The target is an IS3 family transposase, an enzyme that moves a bacterial insertion sequence. The site in question is a short strand and the helices flanking it.

Target sequence: MIETSTSTYYYKPKKSRAERDKADADLRGKMENVQSTFPKSGYRTMKEYLARDYEITVNHKKIRRIMRKYGLMAEIKRAFVRTTDSEHGFAIYPNLLKGKLVTGINQVWVSDITYIRIQTGFVFLAVVIDLYSRKVVGWALSKRINNELTIAALNSAIEQRNPPEGCIHHSDRGVQYASHDYVNILKQHKFQISMSRSGNPYDNAFAESFMKTLKHEEVRLWEYETFNDVIERISYFIDEVYNKKRVHSGIGYLPPAEFEDLIKNRENAINRNNGQSGSSNNQPQTVQL

Starting minibinder, 63 residues: MLKEFLEIQLEVLEEQGVVFFFGGSHSLKGLEKTYEFYKKYMNLSEEIKEKFEKLFEKYRKEE

Here is the predicted structure of the unmutated complex.
Amino acid sequence: MIETSTSTYYYKPKKSRAERDKADADLRGKMENVQSTFPKSGYRTMKEYLARDYEITVNHKKIRRIMRKYGLMAEIKRAFVRTTDSEHGFAIYPNLLKGKLVTGINQVWVSDITYIRIQTGFVFLAVVIDLYSRKVVGWALSKRINNELTIAALNSAIEQRNPPEGCIHHSDRGVQYASHDYVNILKQHKFQISMSRSGNPYDNAFAESFMKTLKHEEVRLWEYETFNDVIERISYFIDEVYNKKRVHSGIGYLPPAEFEDLIKNRENAINRNNGQSGSSNNQPQTVQL
Amino acid sequence: MLKEFLEIQLEVLEEQGVVFFFGGSHSLKGLEKTYEFYKKYMNLSEEIKEKFEKLFEKYRKEE
């Protein structure tokens, strides 16, 4: 009900036309997320998934209208093909994380892909996250979900971190992570390759935690018009907010970058002491870092 | 400086299909690292390379 006794009786809708168009676009994004998992969803099934996944109740006529307005059957079909080719012909690797004790940076990296809506479509984000520090150590943005997207994120992480041989790279079984090009990069740099099993929520928890944080603390707060808006906002969020300022209870309420600085400083002090080899005194020239 | 860098990055996106920032810094040194990564992993046109190099030369005078 939108009736008031004020002087502006002509403004009856709860929302302006612009606000309704934004709400329609927001609903479209949720519906596309549902159909990436459940691509055969009609409007009645979509209603159930929206209630389950987002705790919203939407009239099926509105869902149908949105599906027609944005051509979601075609959009969902294209998105489904991009995300569900789990592939014949590509090797699937075992999960190496079960029972693993992670004691430092660059021991396990986790990779994942997500969608970010803009007014004209989607931007795709690939991330590589250090499991120990929670730091995003590589990321890339693209208009398409393809090998170039995941490879750019991986190569940026490798270039930035120069990880030791034996680092575990963990991902889902998606075609972009199982492709020959991606796997060849991992093998060239002597990674151990790990992949989630379907339906195991613990296998991918850290990537999912970052994606929830990104969506709740950045993406849902903004309406992106263009790809450039996403580049500017997401780069700032990852580099200046998430890595440098956002505290995490799992690492002692420190931001990831600060936690890593402490780890690096501790490692440098240990290495300097080991080089001295004696326990009798300090080095002649001890350098504080 | 960042706004000018972003305009060139849009040309990279259209040419190469993907973009990112490298090194976690939007400083001159951070953006130069992003450009070095682009040169290492992408086949940027000479026009785009020249735009980046002119940008960085402009801002090096301020240091």
């Amino acid at each position: 009900m939108i009736e008031t006794s004020t002087s502006t009786y002509y403004y009856k809708p709860k929302k302006s036309r612009a606000e309704r168009d934004k709400a329609d676009a927001d609903l479209r994004g949720k519906m596309e997320n549902v159909q990436s998992t459940f691509p055969k969803s009609g409007y009645r099934t979509m209603k159930e998934y929206l209630a389950r996944d987002y705790e919203i109740t939407v009239n099926h006529k509105k869902i149908r209208r949105i599906m027609r307005k944005y051509g979601l059957m075609a959009e969902i079909k294209r998105a489904f093909v991009r995300t569900t080719d789990s592939e014949h012909g590509f090797a699937i690797y075992p999960n190496l994380l079960k029972g693993k004790l992670v004691t430092g940076i660059n021991q396990v990296w986790v990779s994942d892909i997500t969608y970010i809506r803009i007014q004209t479509g989607f931007v795709f984000l690939a991330v590589v996250i250090d499991l120990y520090s929670r730091k995003v150590v590589g990321w890339a943005l693209s208009k398409r979900i393809n090998n170039e997207l995941t490879i750019a994120a991986l190569n940026s992480a490798i270039e930035q971190r120069n990880p030791p041989e034996g680092c575990i790279h963990h991902s889902d079984r998606g075609v972009q992570y199982a492709s020959h090009d991606y796997v060849n990069i991992l093998k060239q740099h002597k990674f151990q390759i790990s992949m989630s099993r379907s339906g195991n929520p613990y296998d991918n928890a850290f990537a999912e935690s970052f994606m929830k944080t990104l969506k709740h603390e950045e993406v849902r707060l903004w309406e992106y018009e263009t790809f450039n808006d996403v580049i500017e906002r997401i780069s700032y969020f990852i580099d200046e907010v998430y890595n440098k300022k956002r505290v995490h209870s799992g690492i002692g309420y420190l931001p990831p970058a600060e936690f890593e600085d402490l780890i690096k400083n501790r490692e440098n002090a240990i290495n300097r002491n080991n080089g001295q080899s004696g326990s009798s005194n300090n080095q002649p020239q001890t350098v504080q870092l | 400086m960042l706004k000018e860098f972003l305009e060139i990055q849009l040309e990279v996106l259209e040419e190469q299909g993907v973009v990112f920032f490298f090194g976690g810094s939007h400083s001159l040194k951070g953006l130069e690292k992003t450009y070095e990564f682009y040169k290492k992993y992408m086949n940027l046109s000479e026009e785009i390379k020249e735009k980046f190099e002119k940008l960085f030369e402009k801002y090096r005078k301020e240091e």

Below, residues numbered above 100 belong to the target, and the rest to the binder. At the start, a hydrophobic binder loop, Val18 to Phe22, lay along the target strand, Trp139 to Ser142, with the binder's first two helices making further contacts on either side. All structures and effects on binding described here were computed, not measured.

## Mutant 1

Changing Leu13 to Met and Phe22 to Asn strengthened the modelled interaction. In the first helix, Met13 kept leucine's contacts with the target's Lys143 and Phe227 and also reached Ser142. In the loop, Asn22 gave up most of phenylalanine's packing against Ser156, Glu159 and Gln160. Flexible methionine may have fitted better, but neither change was tested alone. This became the working design.

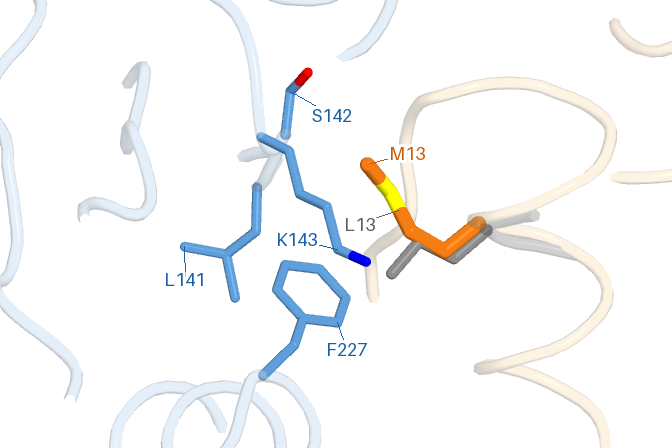
Leu13 to Met, with the old side chain gray, the new one orange and the target's Ser142, Lys143 and Phe227 blue. In every panel, a dashed line is a polar contact in that particular model; the text follows the consensus of the predictions, so the two can differ.

## Mutant 2

Val18 to Leu had a negative predicted effect. The longer loop residue reached the target's Glu148 and Leu149 as well as Ala152, but neighbouring Val19 lost its packing against Phe227 and Ile231. The extra bulk may have displaced the loop, and Val18 stayed.

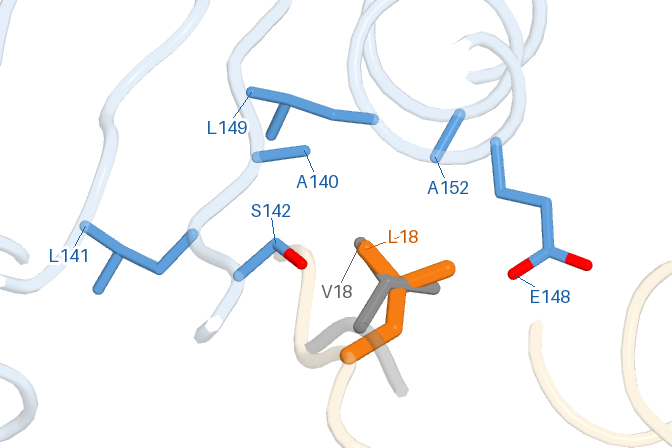
Val18 to Leu beside the target's Glu148, Leu149 and Ala152.

## Mutant 3

With Gly17 to Gln and Val19 to Pro, the modelled interaction became much weaker, and the binder could not be placed reliably. The backbones of Gly17 and Val19 had hydrogen-bonded to the target's Ser142 and Leu141, respectively. Proline lacks an amide hydrogen and glutamine allows fewer backbone shapes than glycine, so either could have upset this pairing. Both were dropped.

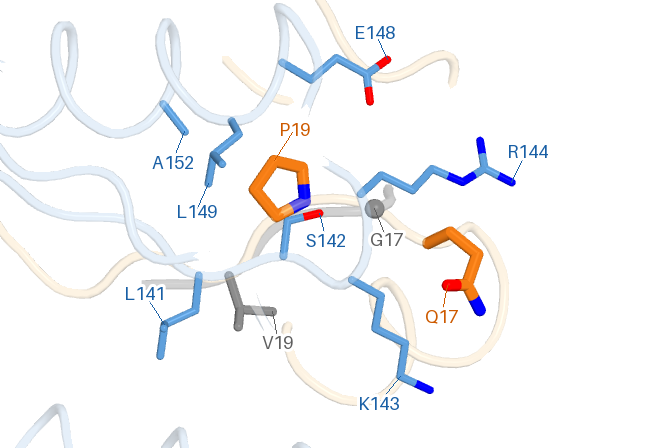
Gly17 to Gln and Val19 to Pro near the target's Leu141 and Ser142.

## Mutant 4

His26 to Gln, further along the loop, weakened the modelled interaction. Histidine had rested against the target's Ser235 and hydrogen-bonded to Asp239, whereas glutamine bonded only to Ser235. Losing the link to Asp239 may have been the cost. The working design was unchanged.

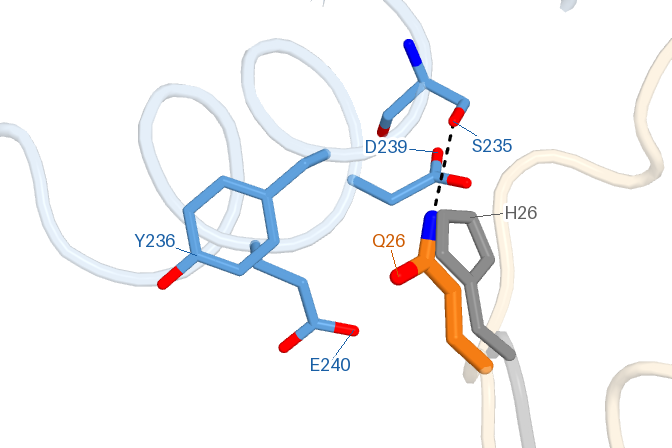
His26 to Gln near the target's Ser235 and Asp239.

## Mutant 5

Leu6 to Ser was paired with His26 to Gln, and the predicted effect was positive. In the first helix, Leu6 had lain against the target's Ile231 and Glu232. Serine still touched Ile231 and hydrogen-bonded to Asn228 and Glu232, plausibly a better match for this partly polar surface. This time Gln26 kept the Asp239 bond and reached Glu240, while the Phe21 backbone paired with Trp139.

Since Gln26 alone had been unfavorable, Ser6 appeared to make the difference, directly or by altering how the loop sat. Both changes were kept.

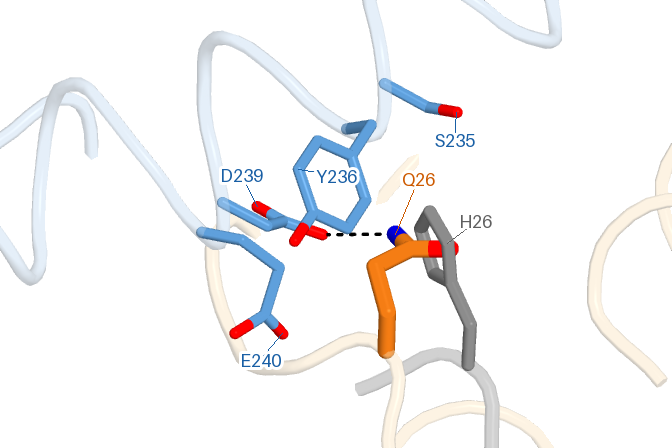
His26 to Gln beside the target's Ser235, Asp239 and Glu240.

## Mutant 6

Val18 to Leu with Ser27 to Ala made the modelled interaction far weaker. Leu18 added a contact with the target's Glu148, while Ala27, also in the loop, lost serine's faint touch on Glu240. The backbone bond between Phe21 and Trp139 disappeared, which suggested a less well seated loop. Neither change was kept.

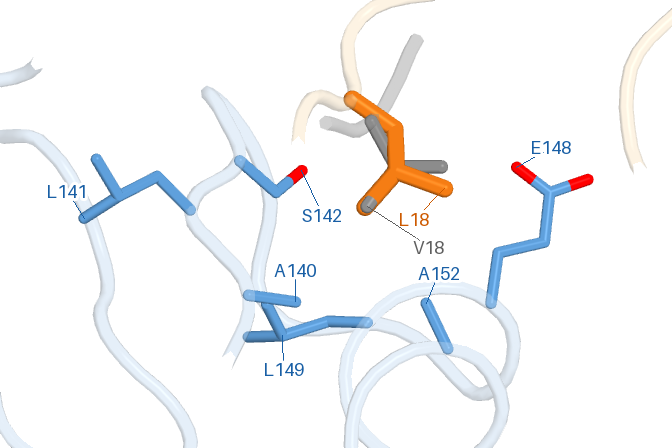
Val18 to Leu with the target's Glu148, Leu149 and Ala152.

## Mutant 7

Combining Val18 to Leu with Tyr41 to Thr had a strongly negative predicted effect. From the second helix, Tyr41 had packed against the target's Asn155 and Glu159 and hydrogen-bonded to the latter. Threonine, probably too short, made no lasting contact. Leu18 again touched more of the target than valine had, but the Ser6 bond to Asn228 was lost. The pair was discarded.

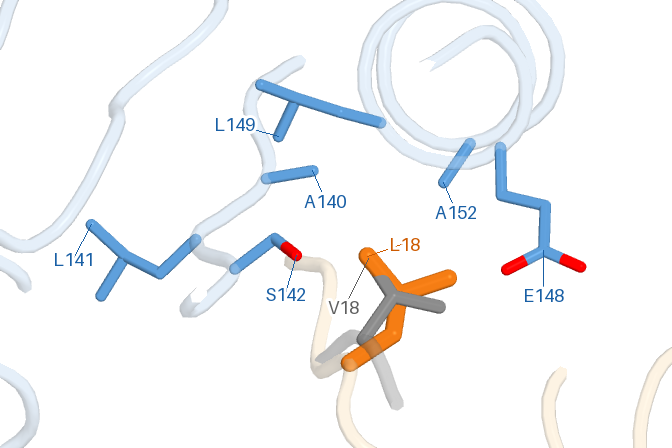
Val18 to Leu among the target's Ser142, Glu148, Leu149 and Ala152.

## Mutant 8

Glu7 to Lys, in the first helix, came with Val18 to Leu, and the modelled interaction weakened sharply. The binder shifted: Leu18 left valine's place on the target's Leu149 and Ala152, and Phe20 took up backbone pairing with Leu141, as though the loop had slid along the strand. Position 7 lost only a glancing contact with Asn228. Leucine seemed the likelier cause, given mutant 2, and neither change was carried forward.

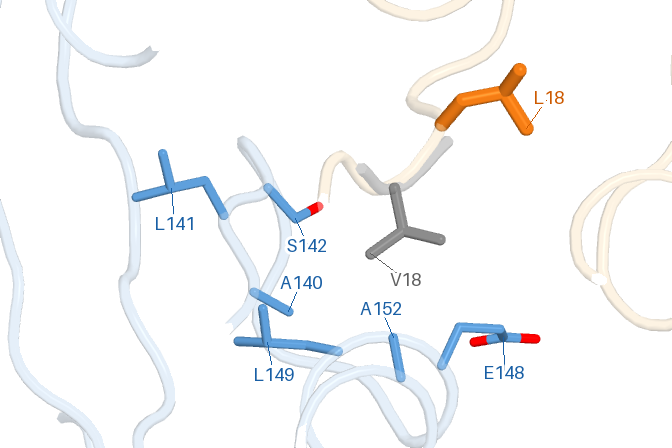
Val18 to Leu near the target's Leu141, Ser142, Leu149 and Ala152.

## Mutant 9

For Glu7 to Lys with Phe52 to Tyr, the predicted effect was positive. Lys7 only grazed the target's Asn228, as glutamate had, and position 52 in the third helix stayed off the interface. Elsewhere, Ser25 gained hydrogen bonds to Ser235 and Asp239, while Gln26 lost its Asp239 bond and Phe21 its backbone bond to Trp139. The changed residues' own contacts did not explain the gain. Both entered the working design.

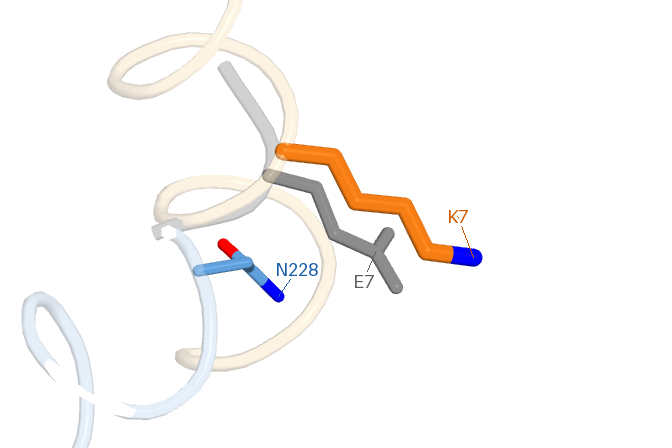
Glu7 to Lys near the target's Asn228.

## Mutant 10

Two loop changes, Val18 to Phe and Gly23 to Asn, greatly weakened the modelled interaction. Phe18 exchanged the target's hydrophobic Leu149 for charged Glu148, while Asn23 bonded to Gln160, as the glycine backbone had. The first helix lost contacts with Phe227, Ile231 and Glu232, perhaps because a bulkier loop pushed it away. Both changes were set aside.

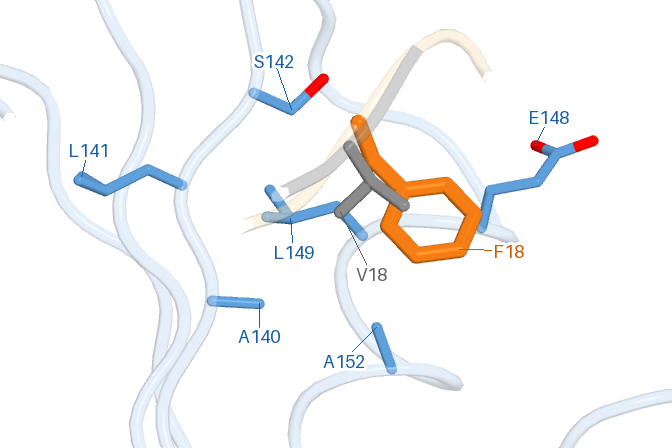
Val18 to Phe beside the target's Glu148, Leu149 and Ala152.

## Mutant 11

Gln26 to Phe and Tyr41 to Phe together had a large negative predicted effect. Gln26 had hydrogen-bonded to the target's Ser235, and Tyr41 by now to the backbone of Ala152. A phenylalanine side chain can do neither. The binder moved, with the new rings settling on Ile231 and Ile151, possibly drawn to greasier surfaces, and Ser6 lost its hydrogen bonds. The working design stood.

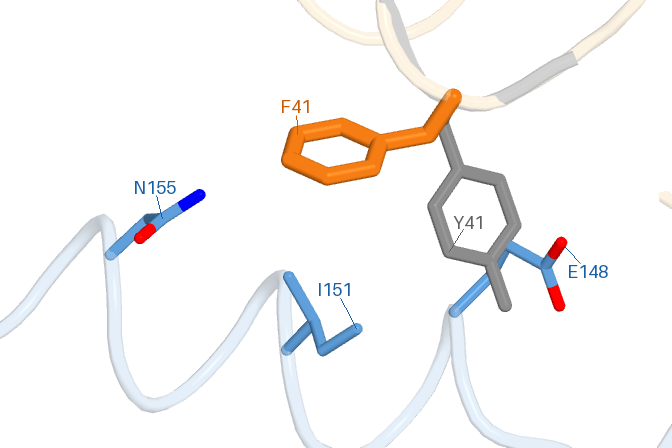
Tyr41 to Phe near the target's Glu148, Ile151 and Asn155, with the old binder overlaid on the new pose.

## Mutant 12

After Asn22 to Leu, the modelled interaction got stronger. Asparagine had engaged only the target's Gln160, whereas leucine lay across Ser156, Glu159 and Gln160, like the original phenylalanine. Covering the carbon portions of these side chains apparently outweighed losing the hydrogen bond to Gln160 and the salt bridge from Lys40 to Glu159. Leu22 was kept.

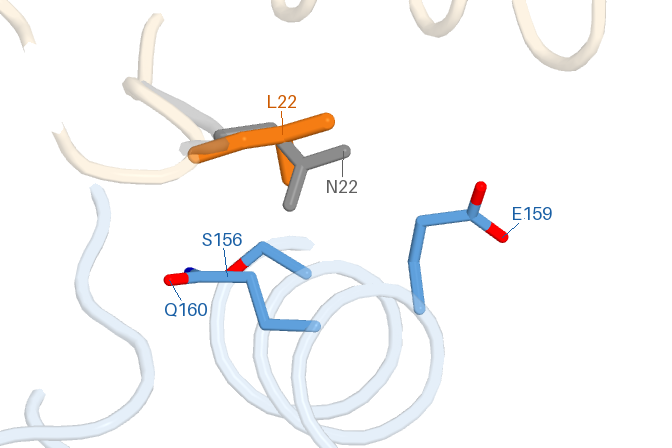
Asn22 to Leu against the target's Ser156, Glu159 and Gln160.

## Mutant 13

Gln9 to Arg and Glu14 to Tyr, both in the first helix, left the modelled interaction much weaker, with no trustworthy placement of the binder. Gln9 had rested on the target's Ile231, and Glu14 had formed a salt bridge with Lys143. Removing that charge pair or putting a large cation beside isoleucine could each have been responsible. Neither change was retained.

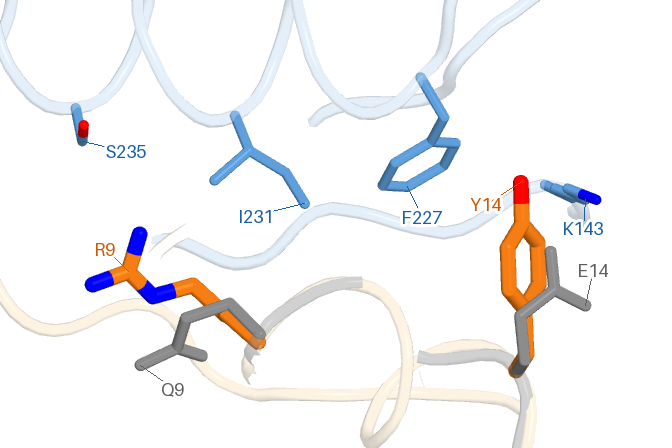
Gln9 to Arg and Glu14 to Tyr, overlaid on the earlier pose, near the target's Lys143 and Ile231.

## Mutant 14

The predicted effect of Val18 to Gln with Phe21 to Ala was strongly negative, and the binder's position became uncertain. Val18 had covered the target's Leu149 and Ala152, and Phe21 had sat among Trp139, Ile231 and Ser235. Making one polar and shrinking the other probably removed much of the loop's hydrophobic packing. Both were rejected.

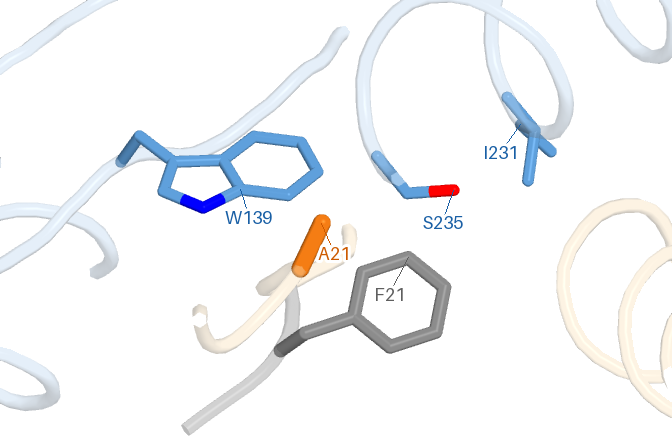
Phe21 to Ala, overlaid on the earlier pose, near the target's Trp139, Ile231 and Ser235.

## What the predictions favored

Mutant 12 was the best overall, with a confidently modelled interface and a far stronger predicted interaction than the start. It carried Leu6 to Ser, Glu7 to Lys, Leu13 to Met, Phe22 to Leu, His26 to Gln and Phe52 to Tyr.

Final sequence: MLKEFSKIQLEVMEEQGVVFFLGGSQSLKGLEKTYEFYKKYMNLSEEIKEKYEKLFEKYRKEE

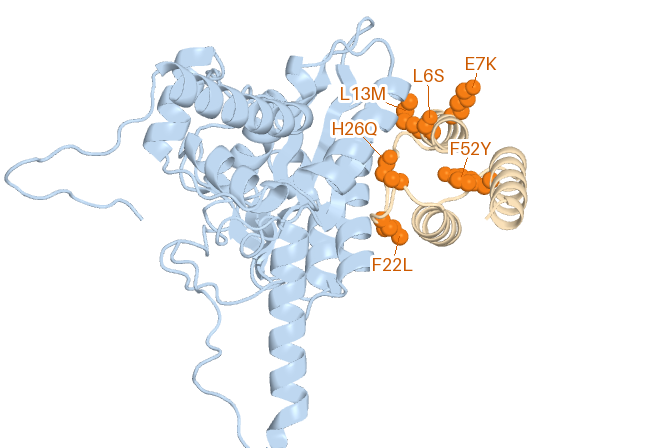
The final complex, with the target pale blue, the binder pale orange and side chains that differ from the start as orange spheres.

The predictions favored a binder loop that bonded to the target strand through the backbones of Gly17 and Val19. Around it, they favored fitted hydrophobic side chains: compact Val18 on Leu149 and Ala152, aromatic Phe21 by Trp139 and Ile231, and leucine over asparagine at 22. Leu10 and Met13 added packing on Phe227.

At the rim, the favored designs had polar partners: Ser6 for Asn228 and Glu232, acidic Glu14 for Lys143, and Ser25 and Gln26 around Ser235 and Asp239. They also kept Tyr41, although it made no steady contact in the final model.

The clearest thing to avoid was a larger residue at 18, which was predicted to be unfavorable every time, even when it touched more of the target. On the less certain evidence of paired changes, the predictions also argued against restricting the backbone at 17 and 19, shrinking Phe21, removing the charge at 14, or putting phenylalanine at 26 and 41.